Client: What is the target, and where does the binder sit?

Consultant: It is a MerR-type helix-turn-helix protein from Lactobacillaceae, possibly just one domain of it. The binder, a nanobody, sits against several helices and their neighboring loops.

Client: Here is the target: MMNLLYQPNVTGGQAKLDKNQLMRIGAFAKAANVTIRTVRYYLECGLLPPEKRNENNQRIFNDEDLHWITNLHYLREAGMSIVELQHYTTLVREGDSSLPQRIELMREQRKRVIASIADKQEQLKVIDHKLERYLAGDSAVM

And the starting nanobody: QVQLVESGGGLVQAEGSLRLSCLVSGDVPFHGLLGWYRQAPGKQREFVARIIGDDDIKYADSVRGRFTISKDNSKKTLYLQMGSLQPEDTAVYYCRLDFLDDYWGQGTQVTVSS

Predicted complex (target, then binder):
Amino acid sequence: MMNLLYQPNVTGGQAKLDKNQLMRIGAFAKAANVTIRTVRYYLECGLLPPEKRNENNQRIFNDEDLHWITNLHYLREAGMSIVELQHYTTLVREGDSSLPQRIELMREQRKRVIASIADKQEQLKVIDHKLERYLAGDSAVM
Amino acid sequence: QVQLVESGGGLVQAEGSLRLSCLVSGDVPFHGLLGWYRQAPGKQREFVARIIGDDDIKYADSVRGRFTISKDNSKKTLYLQMGSLQPEDTAVYYCRLDFLDDYWGQGTQVTVSS
Repeated sequence: MMNLLYQPNVTGGQAKLDKNQLMRIGAFAKAANVTIRTVRYYLECGLLPPEKRNENNQRIFNDEDLHWITNLHYLREAGMSIVELQHYTTLVREGDSSLPQRIELMREQRKRVIASIADKQEQLKVIDHKLERYLAGDSAVM
Repeated sequence: QVQLVESGGGLVQAEGSLRLSCLVSGDVPFHGLLGWYRQAPGKQREFVARIIGDDDIKYADSVRGRFTISKDNSKKTLYLQMGSLQPEDTAVYYCRLDFLDDYWGQGTQVTVSS
């Protein structure tokens, strides 16, 4: 069908060839706002895209990897387990056919985050009350 | 909604200076790969400079020594100080933030007259 002339995905090819945009693990972790340990853990868990390495056998990362890890890490911080993230990454790799399942996963995560916000708001009320009492000079209150 | 808004472009004579600013607004972390690109008429968009964190900086060879990228985290603003400007620097300059997604500004025109 598309024999010799078509390259399925060339949009990032020329930008990716610009070595100024490639990152080693330290710069990548910094750009992603995570620790190097977290990057390595996600690699070990199979959560990041396929491995790329330079001529010195050092792992290198591009901007597509950056999008992937930052989105994944936000889902982790929102409460998704590693197993849930592994399932999610499998769904993403399936493309459009998995979109309904990914929507349902996000609806579940949204509910969990809303509940967590409500819990934090209640905790803040407790702190505000203590602060109000202390600022009024009540040093005996717990 | 994330928005990147460039300012500071304009017309300047050769050997002049300009400072571009890019304000990142919206409920988004000011993190990731922040940079400047430019596109001259009839040419492909090209890399100018980028910064990761506060201190991992790279420049295109054509601007090294003349341009300085910096940022102010508290203002969520990226800067490009352009010195010793030449007619070849004439282009639309674009701000980029690459973190959760790839965000671009609308661009600001820089025109350097001889």

Consultant: Numbering runs sequentially along each chain, without an antibody scheme. All structures and binding effects here are computed estimates, untested by experiment.

Client: What happens with R50Y, K58R and D98W together?

Consultant: In CDR2, R50 grazes target N20 and K58 packs against it. In CDR3, D98 packs against target L66 and H67 and hydrogen-bonds to H67, but lies near the like-charged target D63. Predicted affinity falls sharply. No reliable pose emerges, so no single replacement can be blamed.

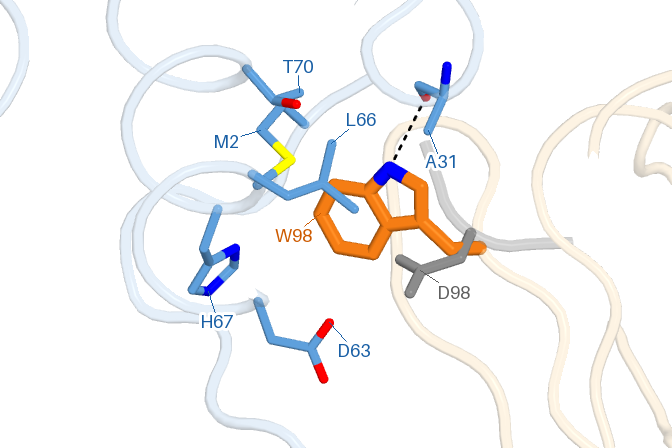
D98W near target D63, L66 and H67, with the old side chain gray, the new one orange and target residues blue. Throughout, dashed lines are the polar contacts of just the one model drawn; some don't hold up in repeat predictions, and the text doesn't count them.

Client: And Y103F?

Consultant: Y103, in CDR3, has no steady contact with the target. Predicted binding is about the same. The pose shifts, but phenylalanine finds no steady partner either, so the hydroxyl seems unimportant. The starting design stays.

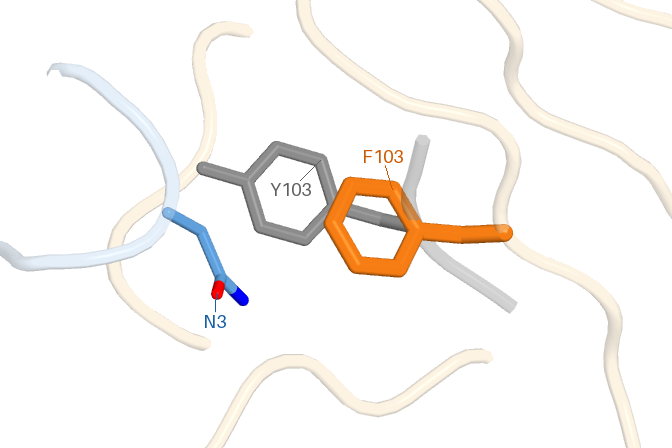
Y103F with target N3.

Client: What about H31I?

Consultant: H31, in CDR1, only brushes target N33. The replacement is expected to reduce affinity. Isoleucine packs against that asparagine, but binder L33 loses its packing on target M23, perhaps a poor exchange for a hydrophobic contact. It is dropped.

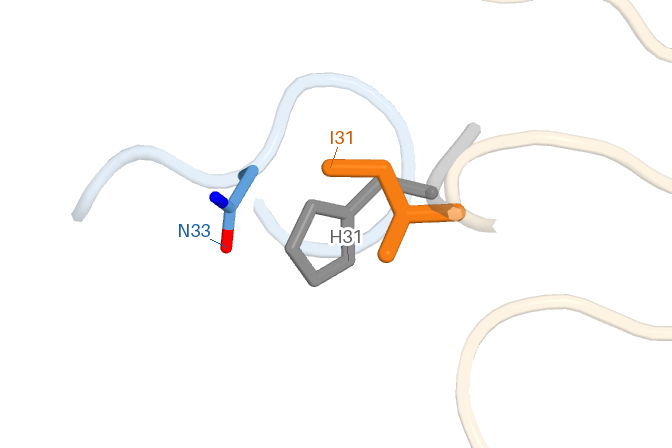
H31I beside target N33.

Client: What does D98G do?

Consultant: It removes the aspartate that touches target L66 and H67 and sits near target D63. Predicted affinity rises, making this the best design so far. Glycine hardly touches L66 or H67, while the backbone of binder D101 gains a hydrogen bond to H67. Relief of charge repulsion probably outweighs the lost side-chain contacts.

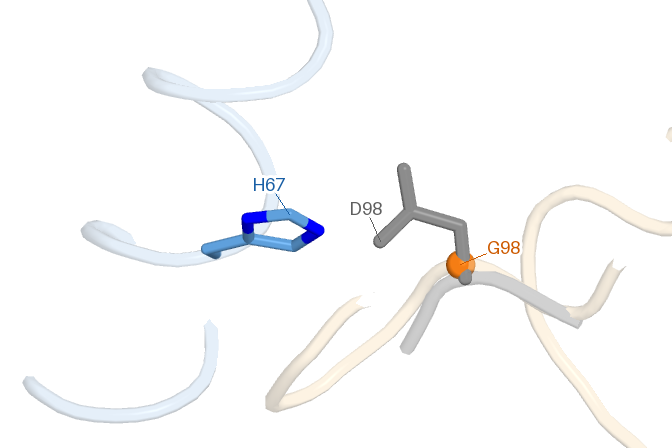
D98G near target H67, with the old binder laid onto the new pose.

Client: Suppose we add F99Y and D101A.

Consultant: Both are in CDR3. F99 packs against target A32, T70 and Y74, and its backbone bonds to T70; D101 makes that backbone bond to target H67. The modelled interaction gets much weaker, with no dependable pose. A hydroxyl may fit poorly where F99 sits, but the alanine could also be responsible. Neither is kept.

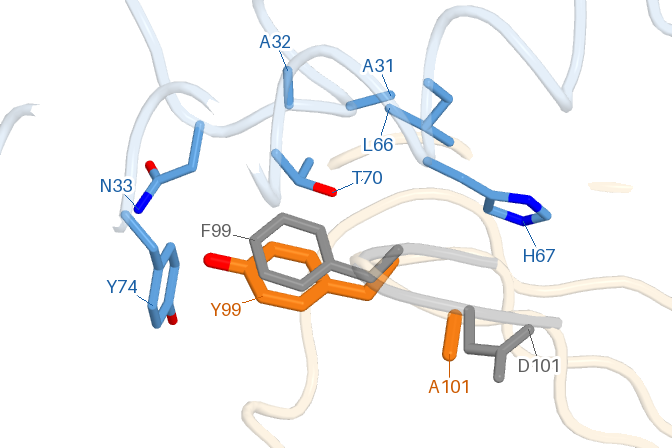
F99Y and D101A near target A32, H67, T70 and Y74, overlaid on the earlier design's pose.

Client: How about I52L, L100F and D101E?

Consultant: I52, in CDR2, rests on target M23, K30 and A31. L100, in CDR3, packs against target T70, N71 and Y74, with a backbone bond to N71, and D101 bonds to target H67. Predicted binding is far weaker, and the pose is unresolved. These replacements preserve chemical character, so shape may matter at one or more of the positions.

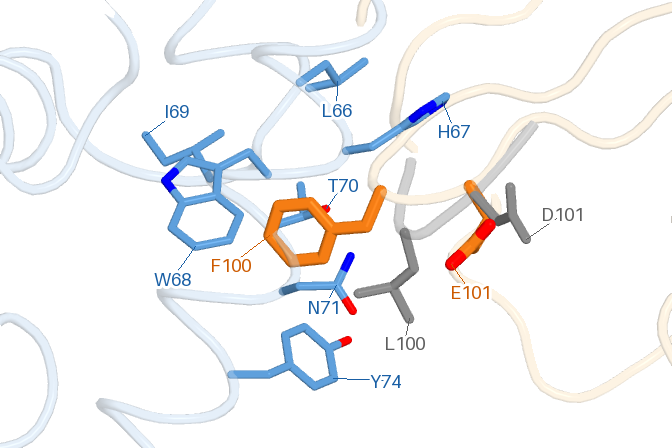
L100F and D101E near target H67, T70, N71 and Y74, overlaid on the earlier design's pose.

Client: And D56L with F99M?

Consultant: D56, in CDR2, lightly touches target A27 and K30, while F99 lies against target A32, T70 and Y74. The pair is expected to reduce affinity greatly, and no trustworthy pose results. Flexible methionine may substitute poorly for a flat ring, though its effect cannot be separated from the leucine's.

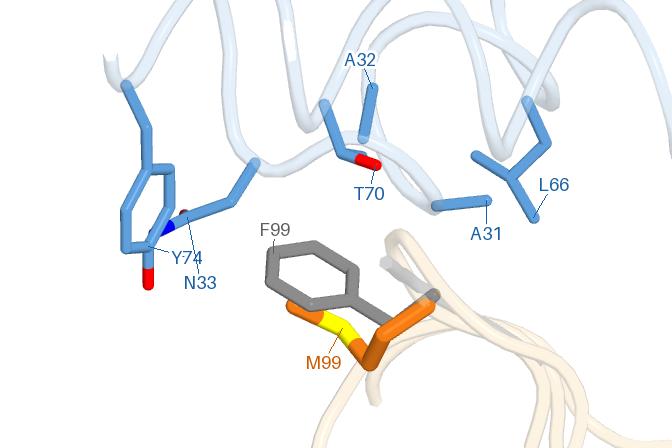
F99M near target A32, T70 and Y74, overlaid on the earlier design's pose.

Client: What about D102Y alone?

Consultant: D102, in CDR3, packs against target H67. Predicted affinity falls steeply. Tyrosine packs against target Q7, D63 and H67 and hydrogen-bonds to the backbone of target D63 and E64. Meanwhile, the binder's backbone bond to H67 passes from D101 to L100. These contacts do not explain the loss. The D98G variant remains the best design so far.

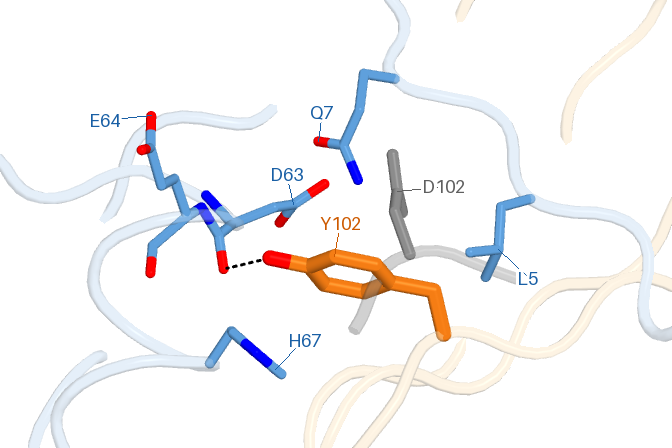
D102Y among target Q7, D63, E64 and H67.

Client: What if D102Y comes with K58Q and G98L?

Consultant: Beforehand, D102 touches target H67, K58 packs against target N20, and G98 just skims target L66 and H67. Predicted binding is stronger, and this becomes the best design so far.

The pose shifts. Q58 packs against target Q21 and bonds to the backbone of target L22, L98 packs against target D63 and L66, and Y102 rests on H67. Binder R50 now engages Q21 and forms a salt bridge with D63. Binder H31 and I52 lose packing on target N33 and K30, respectively, and F99 loses its backbone bond to target T70. Leucine plausibly supplies packing without aspartate's repulsion, but the credit belongs to the combination.

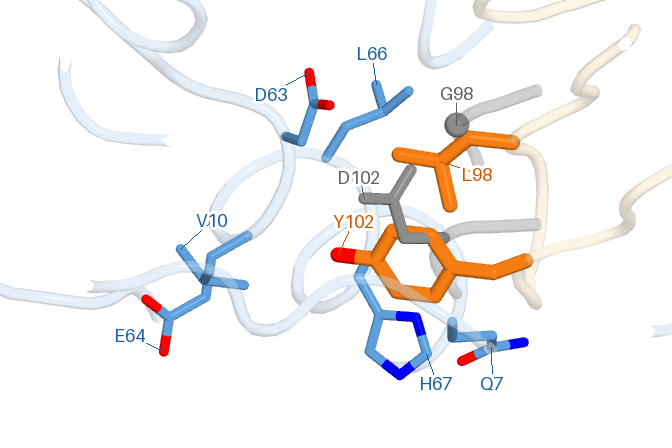
D102Y and G98L near target D63, L66 and H67.

Client: From there, what do R50Y and I52L do?

Consultant: R50 packs against target Q21, bonds to its backbone and pairs with target D63. I52 now lies on target M23 and A27. The modelled interaction gets far weaker, without a credible pose. Each replacement has appeared in another much weaker variant, but never alone. Ring bulk at 50 or altered branching at 52 could be responsible.

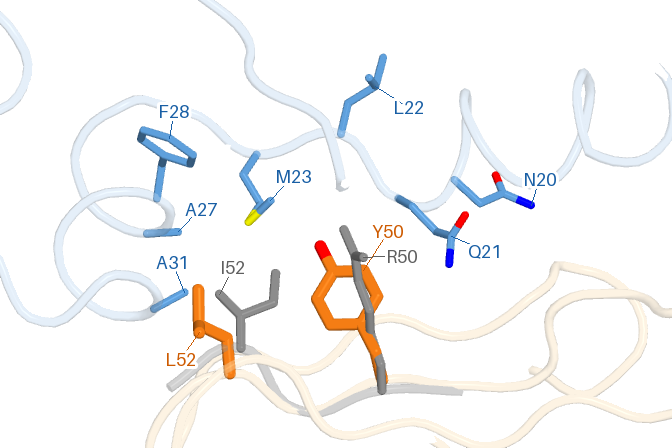
I52L and R50Y near target Q21, M23 and A27, overlaid on the earlier design's pose.

Client: How does H31I fare in this background?

Consultant: Here H31 hydrogen-bonds to the backbone of target K30. Predicted affinity is essentially unchanged. Isoleucine trades that bond for packing on target N33, apparently an even exchange, so a replacement's effect can depend on its surroundings. Histidine stays.

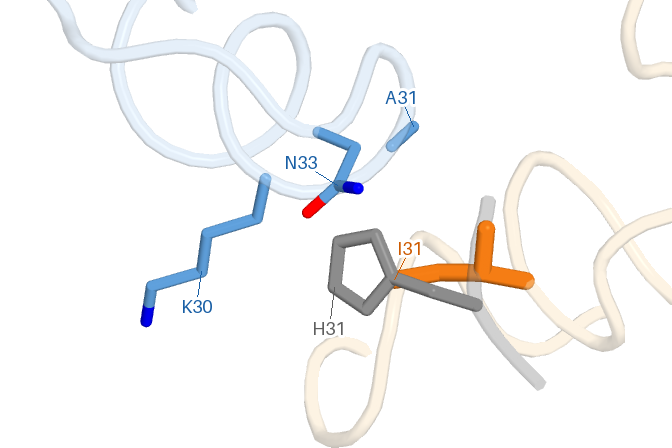
H31I near target K30, A31 and N33.

Client: And G32D with Y102F?

Consultant: G32, in CDR1, barely reaches target A31, and Y102 packs against target H67. Predicted binding is much weaker, with no reliable pose to inspect. The loop may need glycine's flexibility, or the tyrosine hydroxyl may matter; this pair cannot distinguish them.

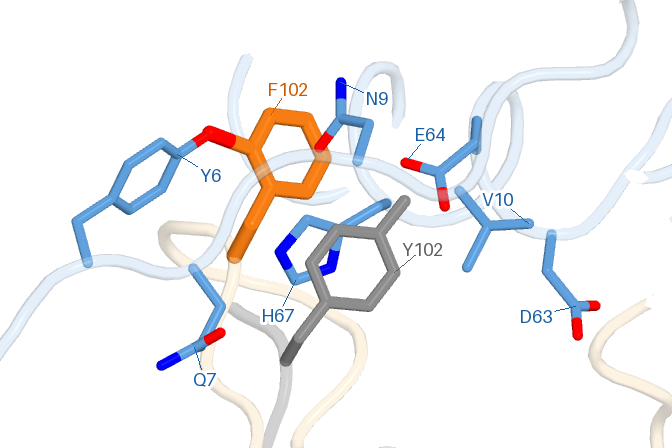
Y102F near target Y6, Q7, D63 and H67.

Client: What about H31Q, G32W and Y103I?

Consultant: H31 bonds to the backbone of target K30, G32 grazes target A31, and Y103 has no steady partner. Together they are expected to reduce affinity severely. The pose is uncertain, so crowding by tryptophan is only one possible reason.

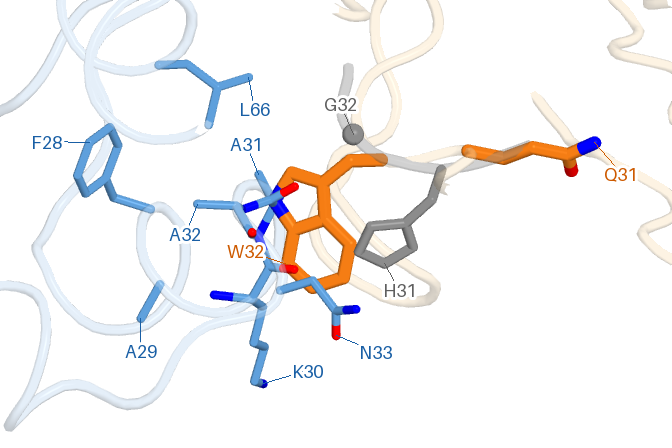
G32W and H31Q near target K30, A31 and N33, overlaid on the earlier design's pose.

Client: And G32S with R96W?

Consultant: G32 brushes target A31, while R96, in CDR3, forms a salt bridge with target D63. Predicted affinity falls a long way. The pose shifts, and neither new residue holds a steady contact. Binder I52 gains target K30 and Y102 gains D63, but H31 and Q58 lose their bonds to the target backbone, and F99 leaves target A32. Losing the salt bridge is a plausible cause, although every variant replacing G32 has also fared badly.

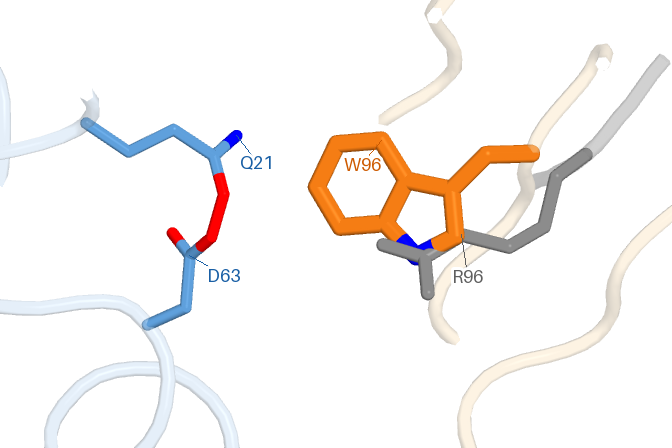
R96W with target Q21 and D63.

Client: What do R50Q and D56I do?

Consultant: R50 still packs against target Q21, bonds to its backbone and pairs with target D63; D56 just touches target A27. The modelled interaction gets stronger, and both replacements are carried forward. Q50 keeps the bond to Q21's backbone but gives up the packing and salt bridge. I56 packs against target A27 and K30, and binder I52 moves from A27 to K30. Isoleucine probably suits the alanine and the lysine's hydrocarbon stem, while binder R96 still pairs with D63. Neither replacement is isolated.

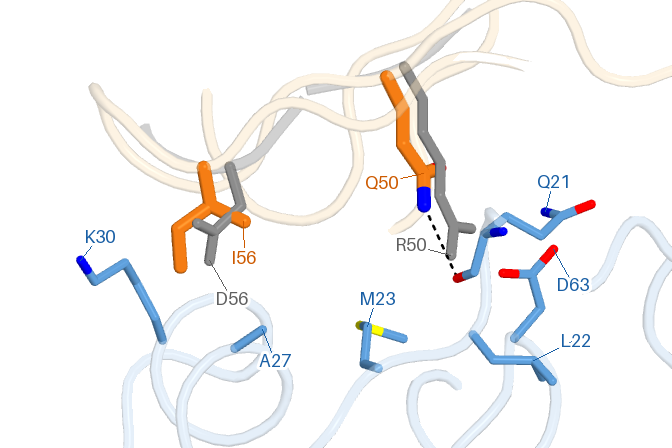
R50Q and D56I near target Q21, A27, K30 and D63.

Client: Which design comes out best overall?

Consultant: That one, carrying R50Q, D56I, K58Q, D98L and D102Y relative to the start. Its predicted binding is far stronger, and its modelled interface is confident.

Its sequence is: QVQLVESGGGLVQAEGSLRLSCLVSGDVPFHGLLGWYRQAPGKQREFVAQIIGDDIIQYADSVRGRFTISKDNSKKTLYLQMGSLQPEDTAVYYCRLLFLDYYWGQGTQVTVSS

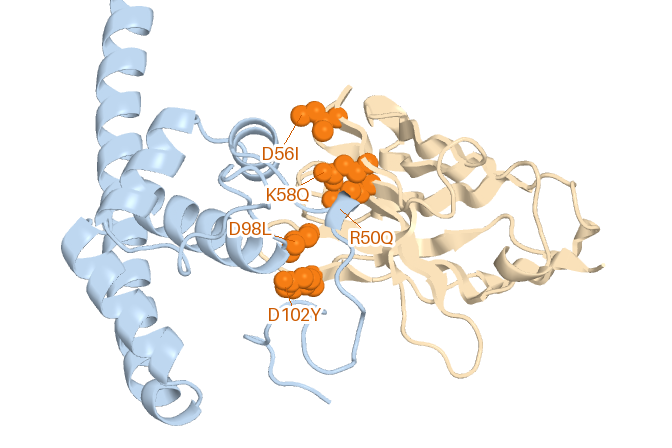
The whole final complex, with the target pale blue, the binder pale orange and side chains that differ from the start as orange spheres.

Client: So what does this target want from a binder?

Consultant: The predictions favor hydrophobic packing in two areas. Binder L33, I52 and I56 cover the patch around target M23, A27, K30 and A31. In CDR3, L98, F99 and L100 follow the helix from target D63 to Y74, with L100's backbone bonding to target H67, T70 and N71. Y102 rests on target Y6, Q7 and H67, but is favored only in combination.

Around target N20 to L22, they favor neutral hydrogen-bonding side chains: binder Q50, Q58 and framework Y37, with F47 packing alongside. Opposite charges complete the interface, pairing binder R96 with target D63, D55 with target K30, and D61 with target K19.

The clearest thing to avoid is an acid at binder position 98, beside target D63. The predictions also lean toward keeping G32, I52, R96, F99, L100 and D101 and avoiding tyrosine at 50, though that evidence comes only from combined replacements.